# Tuning a nanobody against the Pam3 baseplate plug protein gp18

The starting design is a 118-residue nanobody, modelled with all three CDR loops and part of its framework against the gp18 domain-containing baseplate plug protein of cyanophage Pam3. All structures and binding effects described here are computed, and none are measured.

Target sequence: MSDVIVVASDRAEHTIRKRLDGVPYRVHLQWNTRAEHWTLGLALDDGTVLFDGAALRVGHDMLRQYVGASFPPGAIVAVDTSGRKRDPGRYDLTNGRVQIVYLTAAEVAAAGGD

Starting nanobody: QVQLVQSGGGLVQAGGSLRLSCAASVRISPALLLGWYRQAPGKQRELVADILNDVLINYADSGKGRFTISRDNAKNTVYLQMNRLKPEDTAVYYCHAVYVLRPDIEAWGQGTQVTVSS

Numbering runs sequentially along each chain, without an antibody numbering scheme. In CDR1, P30 rests on the target's helix at E107 and A110. In CDR2, L52 and L56 lie on the target's strand residues V101 and Q99, while N53 hydrogen-bonds to its S2 and E107. CDR3 sets V100 and L101 on a nonpolar patch that includes target V77, V79 and L103, and E106 forms a salt bridge with target K85. Framework Y37 meets the target's loop at S82 and G83.

Each trial is compared with the parent sequence, meaning the best design so far. Mutations always refer to the nanobody.

## Trial 1: Y99N

Q: What happens when Y99 in CDR3 becomes asparagine?

A: The mutation is favored by the calculation, and N99 joins the parent sequence. Neither residue touches the target steadily, and nearby L101 loses its packing on target D61 and A75. The contacts do not explain the gain, which may come from the shape of the loop.

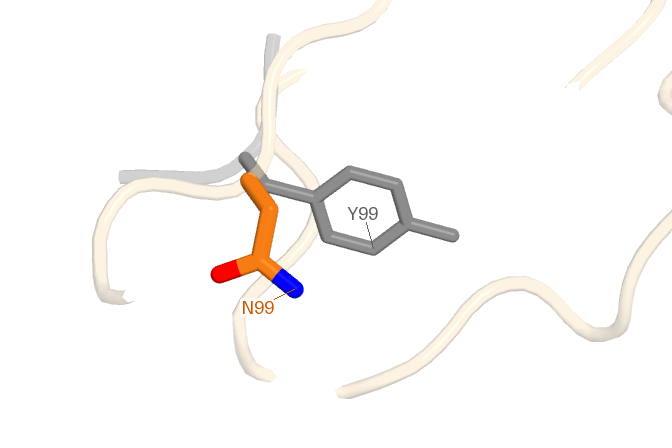
Y99N, with the old side chain gray and the new one orange; target residues, blue in these close-ups, are too distant to be drawn here. In every panel, a dashed line is a polar contact in that particular model; the text counts only contacts that most of the models share.

## Trial 2: L101W

Q: How does tryptophan fare in place of L101 in CDR3?

A: It is predicted to be very harmful. The leucine packs on the target's V77 and L103, whereas the tryptophan variant has no reliably modelled placement. The large, rigid ring probably does not fit this nonpolar site.

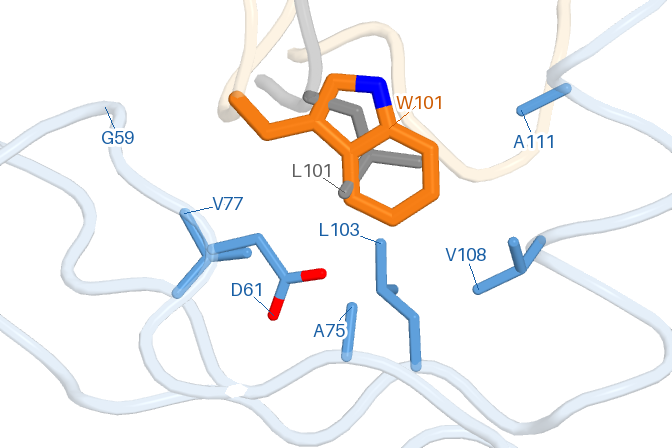
L101W among target D61, A75, V77 and L103.

## Trial 3: P30E

Q: What follows from replacing P30 in CDR1 with glutamate?

A: The calculation disfavors it. Proline rests on the target's E107 and A110, while glutamate keeps only E107 and brings two negative charges together. Repulsion may contribute, along with the loss of proline's compact, rigid ring.

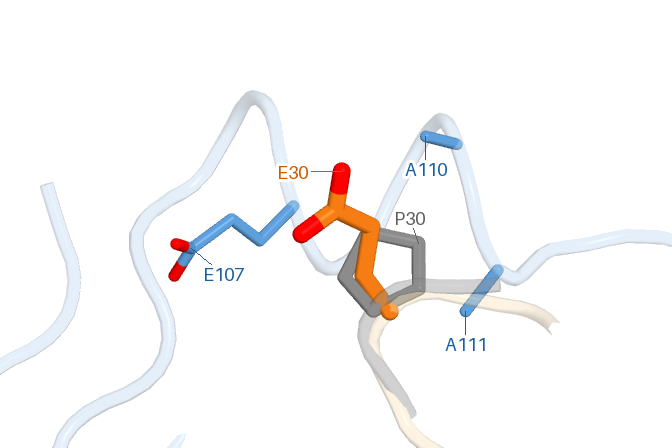
P30E beside target E107, A110 and A111.

## Trial 4: L56Y

Q: What does tyrosine do at position 56 in CDR2?

A: L56Y is strongly disfavored by the calculation. Leucine spans the target's V79, T81 and Q99, but tyrosine touches only Q99. A flat ring seems unable to settle where the branched side chain does.

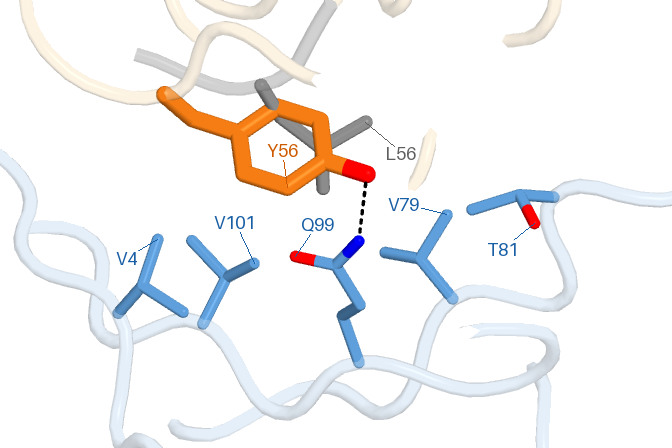
L56Y with target V79, T81, Q99 and V101.

## Trial 5: A31N

Q: What is the effect of turning A31 in CDR1 into asparagine?

A: The effect is predicted to be harmful. Alanine only grazes the target's L103 and A111. Asparagine packs on A111, and the nanobody's L101 regains target D61 and A75, so added contact is no guarantee of improvement. A polar amide may be poorly suited to these nonpolar surroundings.

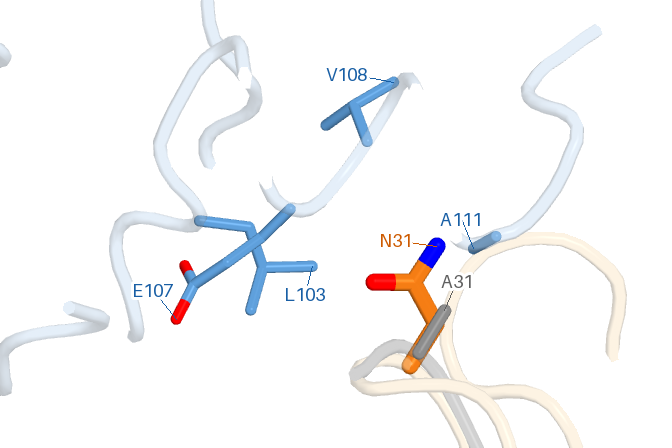
A31N near target L103, E107, V108 and A111.

## Trial 6: V55T

Q: How does the design respond to threonine at V55 in CDR2?

A: The swap is predicted to be harmless but no help, so valine stays. Packing on the target's S2 becomes a hydrogen bond through the similarly shaped threonine. Framework Y37 and Q44 gain contacts with the target's S82–R84 loop, while the nanobody's L56 and N58 lose target V79 and T81, respectively. These changes may cancel out.

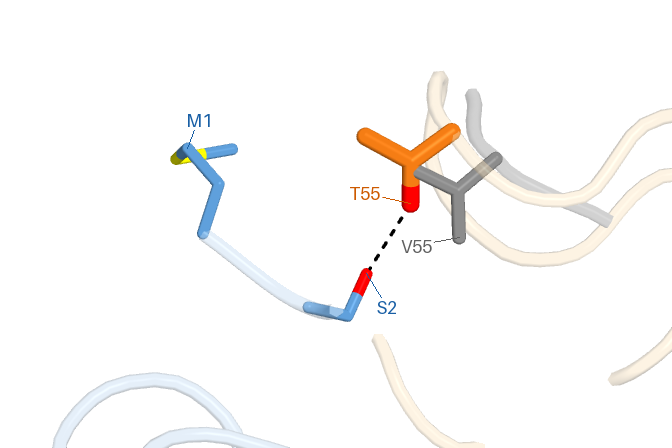
V55T next to target M1 and S2.

## Trial 7: N53T

Q: What comes of exchanging N53 in CDR2 for threonine?

A: The calculation is essentially indifferent, and the parent sequence keeps asparagine. N53 hydrogen-bonds to the target's S2 and E107, while the shorter threonine reaches only S2. The bond to E107 appears dispensable in this setting.

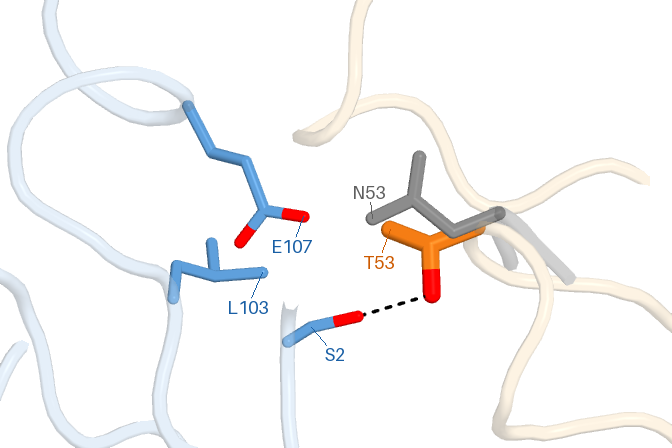
N53T with target S2, L103 and E107.

## Trial 8: L56H

Q: How does histidine compare with leucine at position 56?

A: Histidine is disfavored by the calculation, though less than tyrosine. It packs on and hydrogen-bonds to the target's Q99 but gives up V79 and T81. The polar bond apparently cannot make up for leucine's fit.

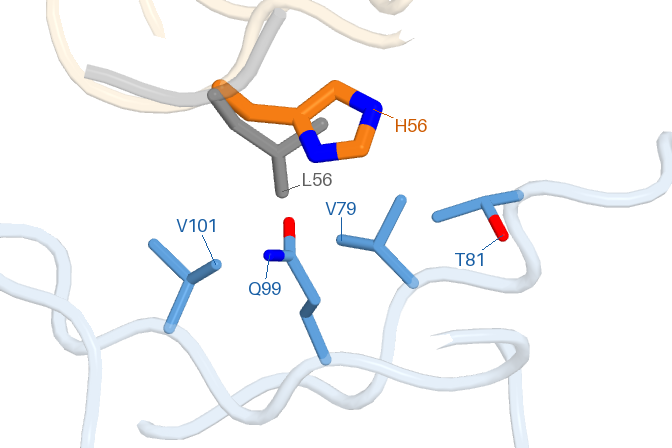
L56H facing target V79, T81, Q99 and V101.

## Trial 9: L56V

Q: And what about valine at the same position?

A: L56V is predicted to be harmful. Valine has no steady hold on the target, and although the nanobody's I57 now packs on target Q99, its N53 and V55 both lose target S2. Valine is probably too short. Together with the two rings, it suggests that this site depends on leucine's length and shape.

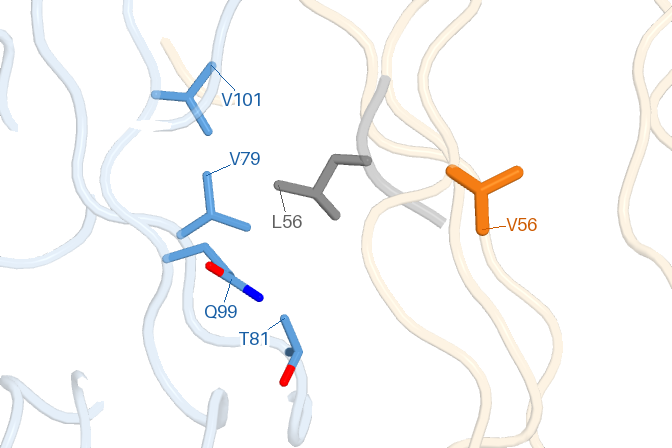
L56V alongside target V79, T81, Q99 and V101.

## Trial 10: R27T

Q: What changes when R27 in CDR1 becomes threonine?

A: The calculation finds the mutation about neutral, and R27 is retained. Arginine merely brushes the target's A110, and threonine makes no lasting contact. Little seems to depend on this side chain.

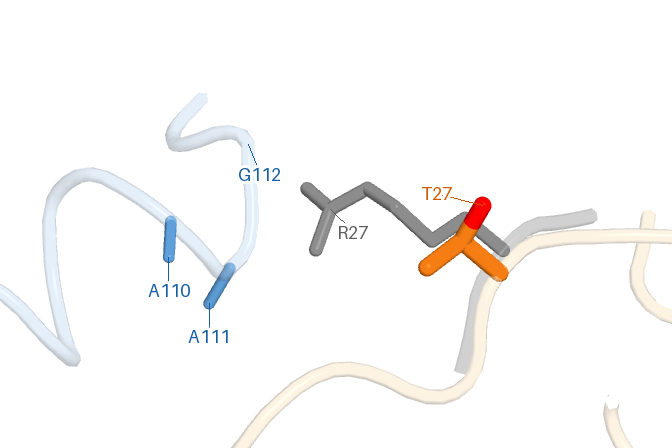
R27T near target A110, A111 and G112.

## Trial 11: S29R/L52R

Q: What do arginines at S29 in CDR1 and L52 in CDR2 do together?

A: The pair is predicted to be very harmful. In the parent sequence, S29 lies on the target's A111 and L52 on its V101; with both arginines, no dependable arrangement of the complex emerges. Long, charged side chains plausibly suit these nonpolar partners badly, but this trial cannot divide the blame.

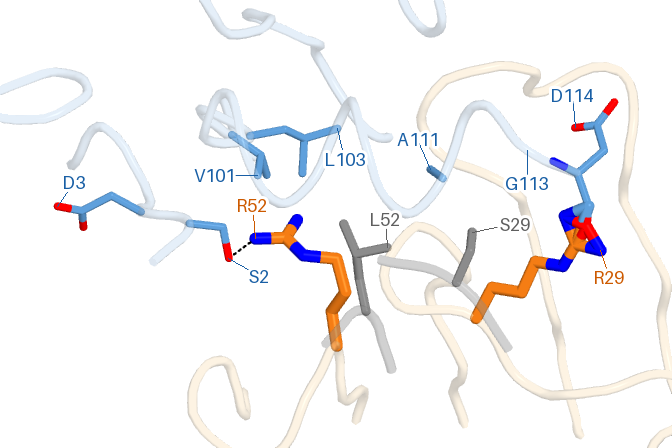
S29R/L52R with target D3, V101, L103, A111 and D114.

## Trial 12: L33F/V98I

Q: What results from combining L33F in CDR1 with V98I in CDR3?

A: The calculation favors the combination, and both mutations enter the parent sequence. F33 keeps leucine's contact with target V79 and extends to T81. I98 packs on target K85, which valine hardly reaches. Elsewhere, the nanobody's Y37 gains target S82 and its N58 loses target T81. The larger nonpolar side chains may fill spare room, though neither can be credited alone.

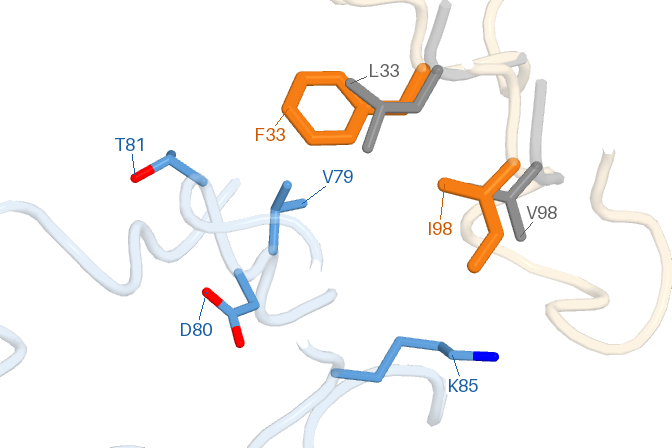
L33F/V98I against target V79, D80, T81 and K85.

## Trial 13: L52I

Q: What happens if L52 in CDR2 becomes its isomer, isoleucine?

A: A large harmful effect is predicted. Both residues pack on the target's V101, but other contacts shift. Nanobody I57 takes over target Q99 from L56, Y37 stops packing on target G83, and R27 loses a hydrogen bond to the target's A110 backbone. Branching closer to the backbone may nudge the whole nanobody out of position.

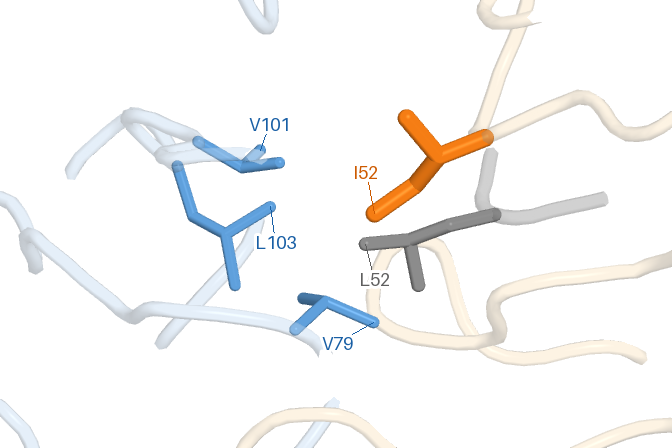
L52I over target V79, V101 and L103.

## Trial 14: F33L/L56V

Q: How does the design fare with leucine restored at 33 and valine at 56?

A: This pair is disfavored by the calculation. L33 keeps target V79 but lets go of T81, and V56 loses target V79 and Q99. Nanobody D50 and I57 pick up target T81 and Q99, respectively, while N53, V55 and N58 shed contacts. Because L56V alone is also disfavored, the result does not establish the value of F33.

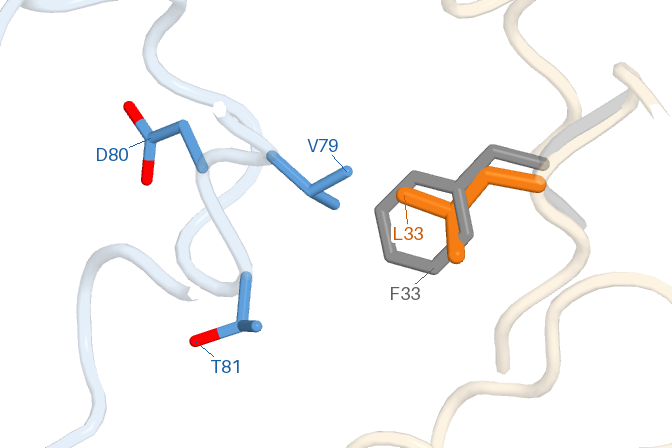
F33L with target V79, D80 and T81.

## Trial 15: S29R

Q: What does S29R do on its own?

A: The calculation strongly disfavors it. Arginine keeps serine's contact with target A111, reaches G113 and hydrogen-bonds to the A110 backbone. However, the nanobody's R27 loses its own bond to that backbone, N53 loses target E107, and L101 loses target V108. The bulk seems to unsettle the fit around the helix. S29R could therefore account for trial 11, leaving the effect of L52R unknown.

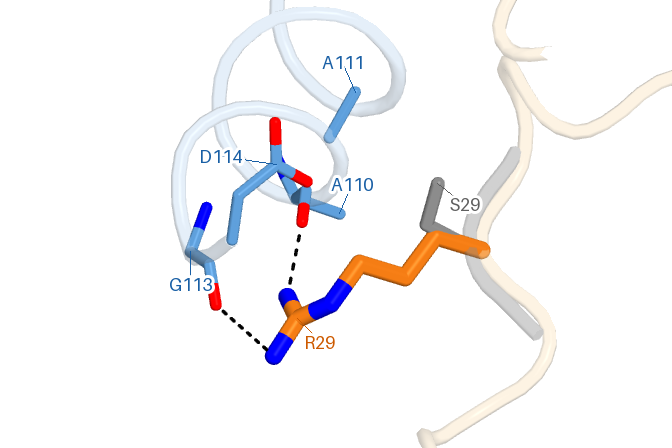
S29R beside target A110, A111, G113 and D114.

## Trial 16: P30N

Q: How does asparagine perform in place of P30?

A: P30N is predicted to be very harmful. Asparagine hydrogen-bonds to the target's E107 but leaves A110, and the nanobody's R27, Y37 and N58 also lose contacts. Since this uncharged residue is disfavored as well as glutamate, repulsion cannot be the whole explanation. Proline's ring probably matters for both packing and loop shape.

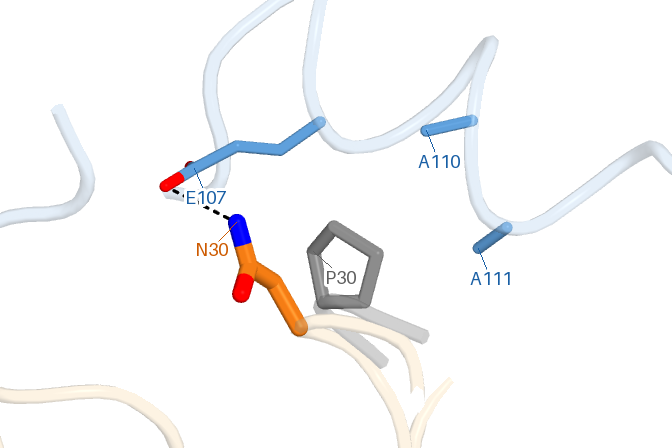
P30N at target E107, A110 and A111.

## Trial 17: P103G

Q: What is the result of changing P103 in CDR3 to glycine?

A: It is predicted to be very helpful, and G103 is carried forward. Proline packs on the target's G59, whereas glycine forms a backbone-to-backbone hydrogen bond with it, and its backbone also bonds to target K85. Nanobody L101 trades target V108 for D61, and framework W108 gains target G83. Glycine has the backbone NH that proline lacks, and more flexibility, which probably lets the two loops pair closely.

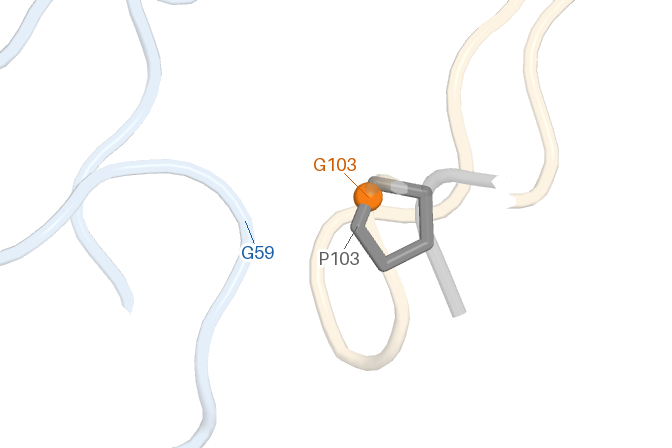
P103G next to target G59.

## Trial 18: V100I

Q: What does isoleucine do in place of V100 in CDR3?

A: V100I is heavily disfavored by the calculation. Both residues pack on the target's V77 and V79, but valine's backbone hydrogen bond with target H60 disappears. So do the nanobody's G103 bond with target G59, its Y37 bond with target T81 and its L101 contact with target D61. One extra carbon may be enough to lift CDR3 away from the target's loop.

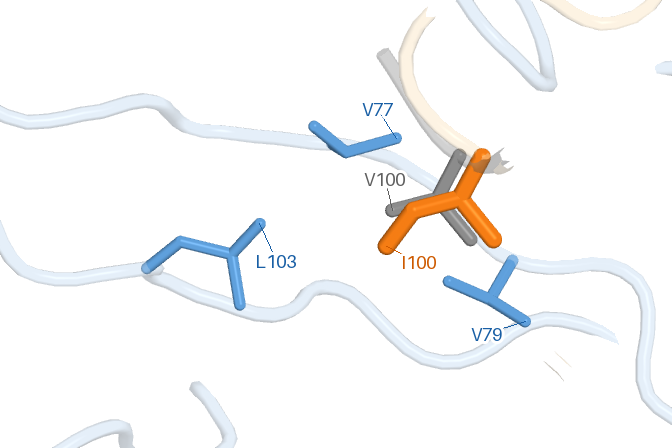
V100I on target V77, V79 and L103.

## The resulting design

The best design is the one from trial 17, carrying L33F/V98I/Y99N/P103G. The calculation strongly favors it over the start and models its interface with confidence.

Final nanobody: QVQLVQSGGGLVQAGGSLRLSCAASVRISPALFLGWYRQAPGKQRELVADILNDVLINYADSGKGRFTISRDNAKNTVYLQMNRLKPEDTAVYYCHAINVLRGDIEAWGQGTQVTVSS

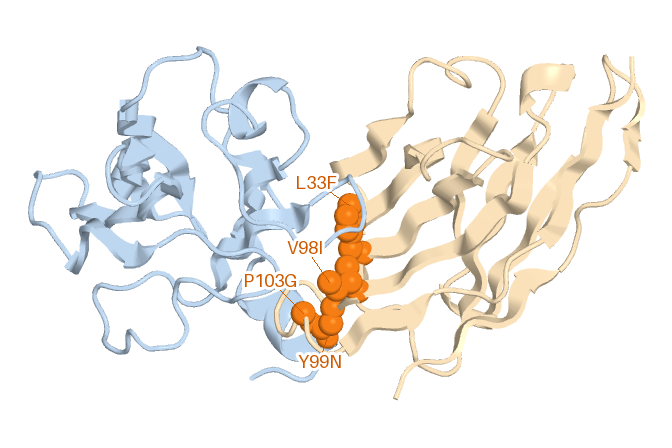
The whole final complex, with the target pale blue, the nanobody pale orange and the side chains that differ from the start as orange spheres.

## What this target wants from a binder

The predictions favor a closely fitted CDR3. V100 covers the target's V77 and V79, L101 meets its D61 and L103, and the backbones of V100 and G103 pair with target H60 and G59. Asparagine is preferred over tyrosine at 99, for reasons the contacts leave open.

Along the target's strands, the predictions favor leucine at nanobody positions 52 and 56. F33 and I98 are favored as a pair, adding nonpolar packing on target T81 and K85. Against the helix, the preferred nanobody residues are compact: S29, P30 and A31. Y37 and the E106 salt bridge also support the modelled interface, though neither is varied here. Nanobody positions 27, 53 and 55 each tolerate threonine without predicted gain.

The calculations argue against extra bulk at nanobody positions 29, 31, 100 and 101, polar replacements for P30, and rings or valine at 56. Even conservative swaps such as L52I and V100I carry large predicted costs, and a new side-chain hydrogen bond does not appear to make up for a disturbed fit.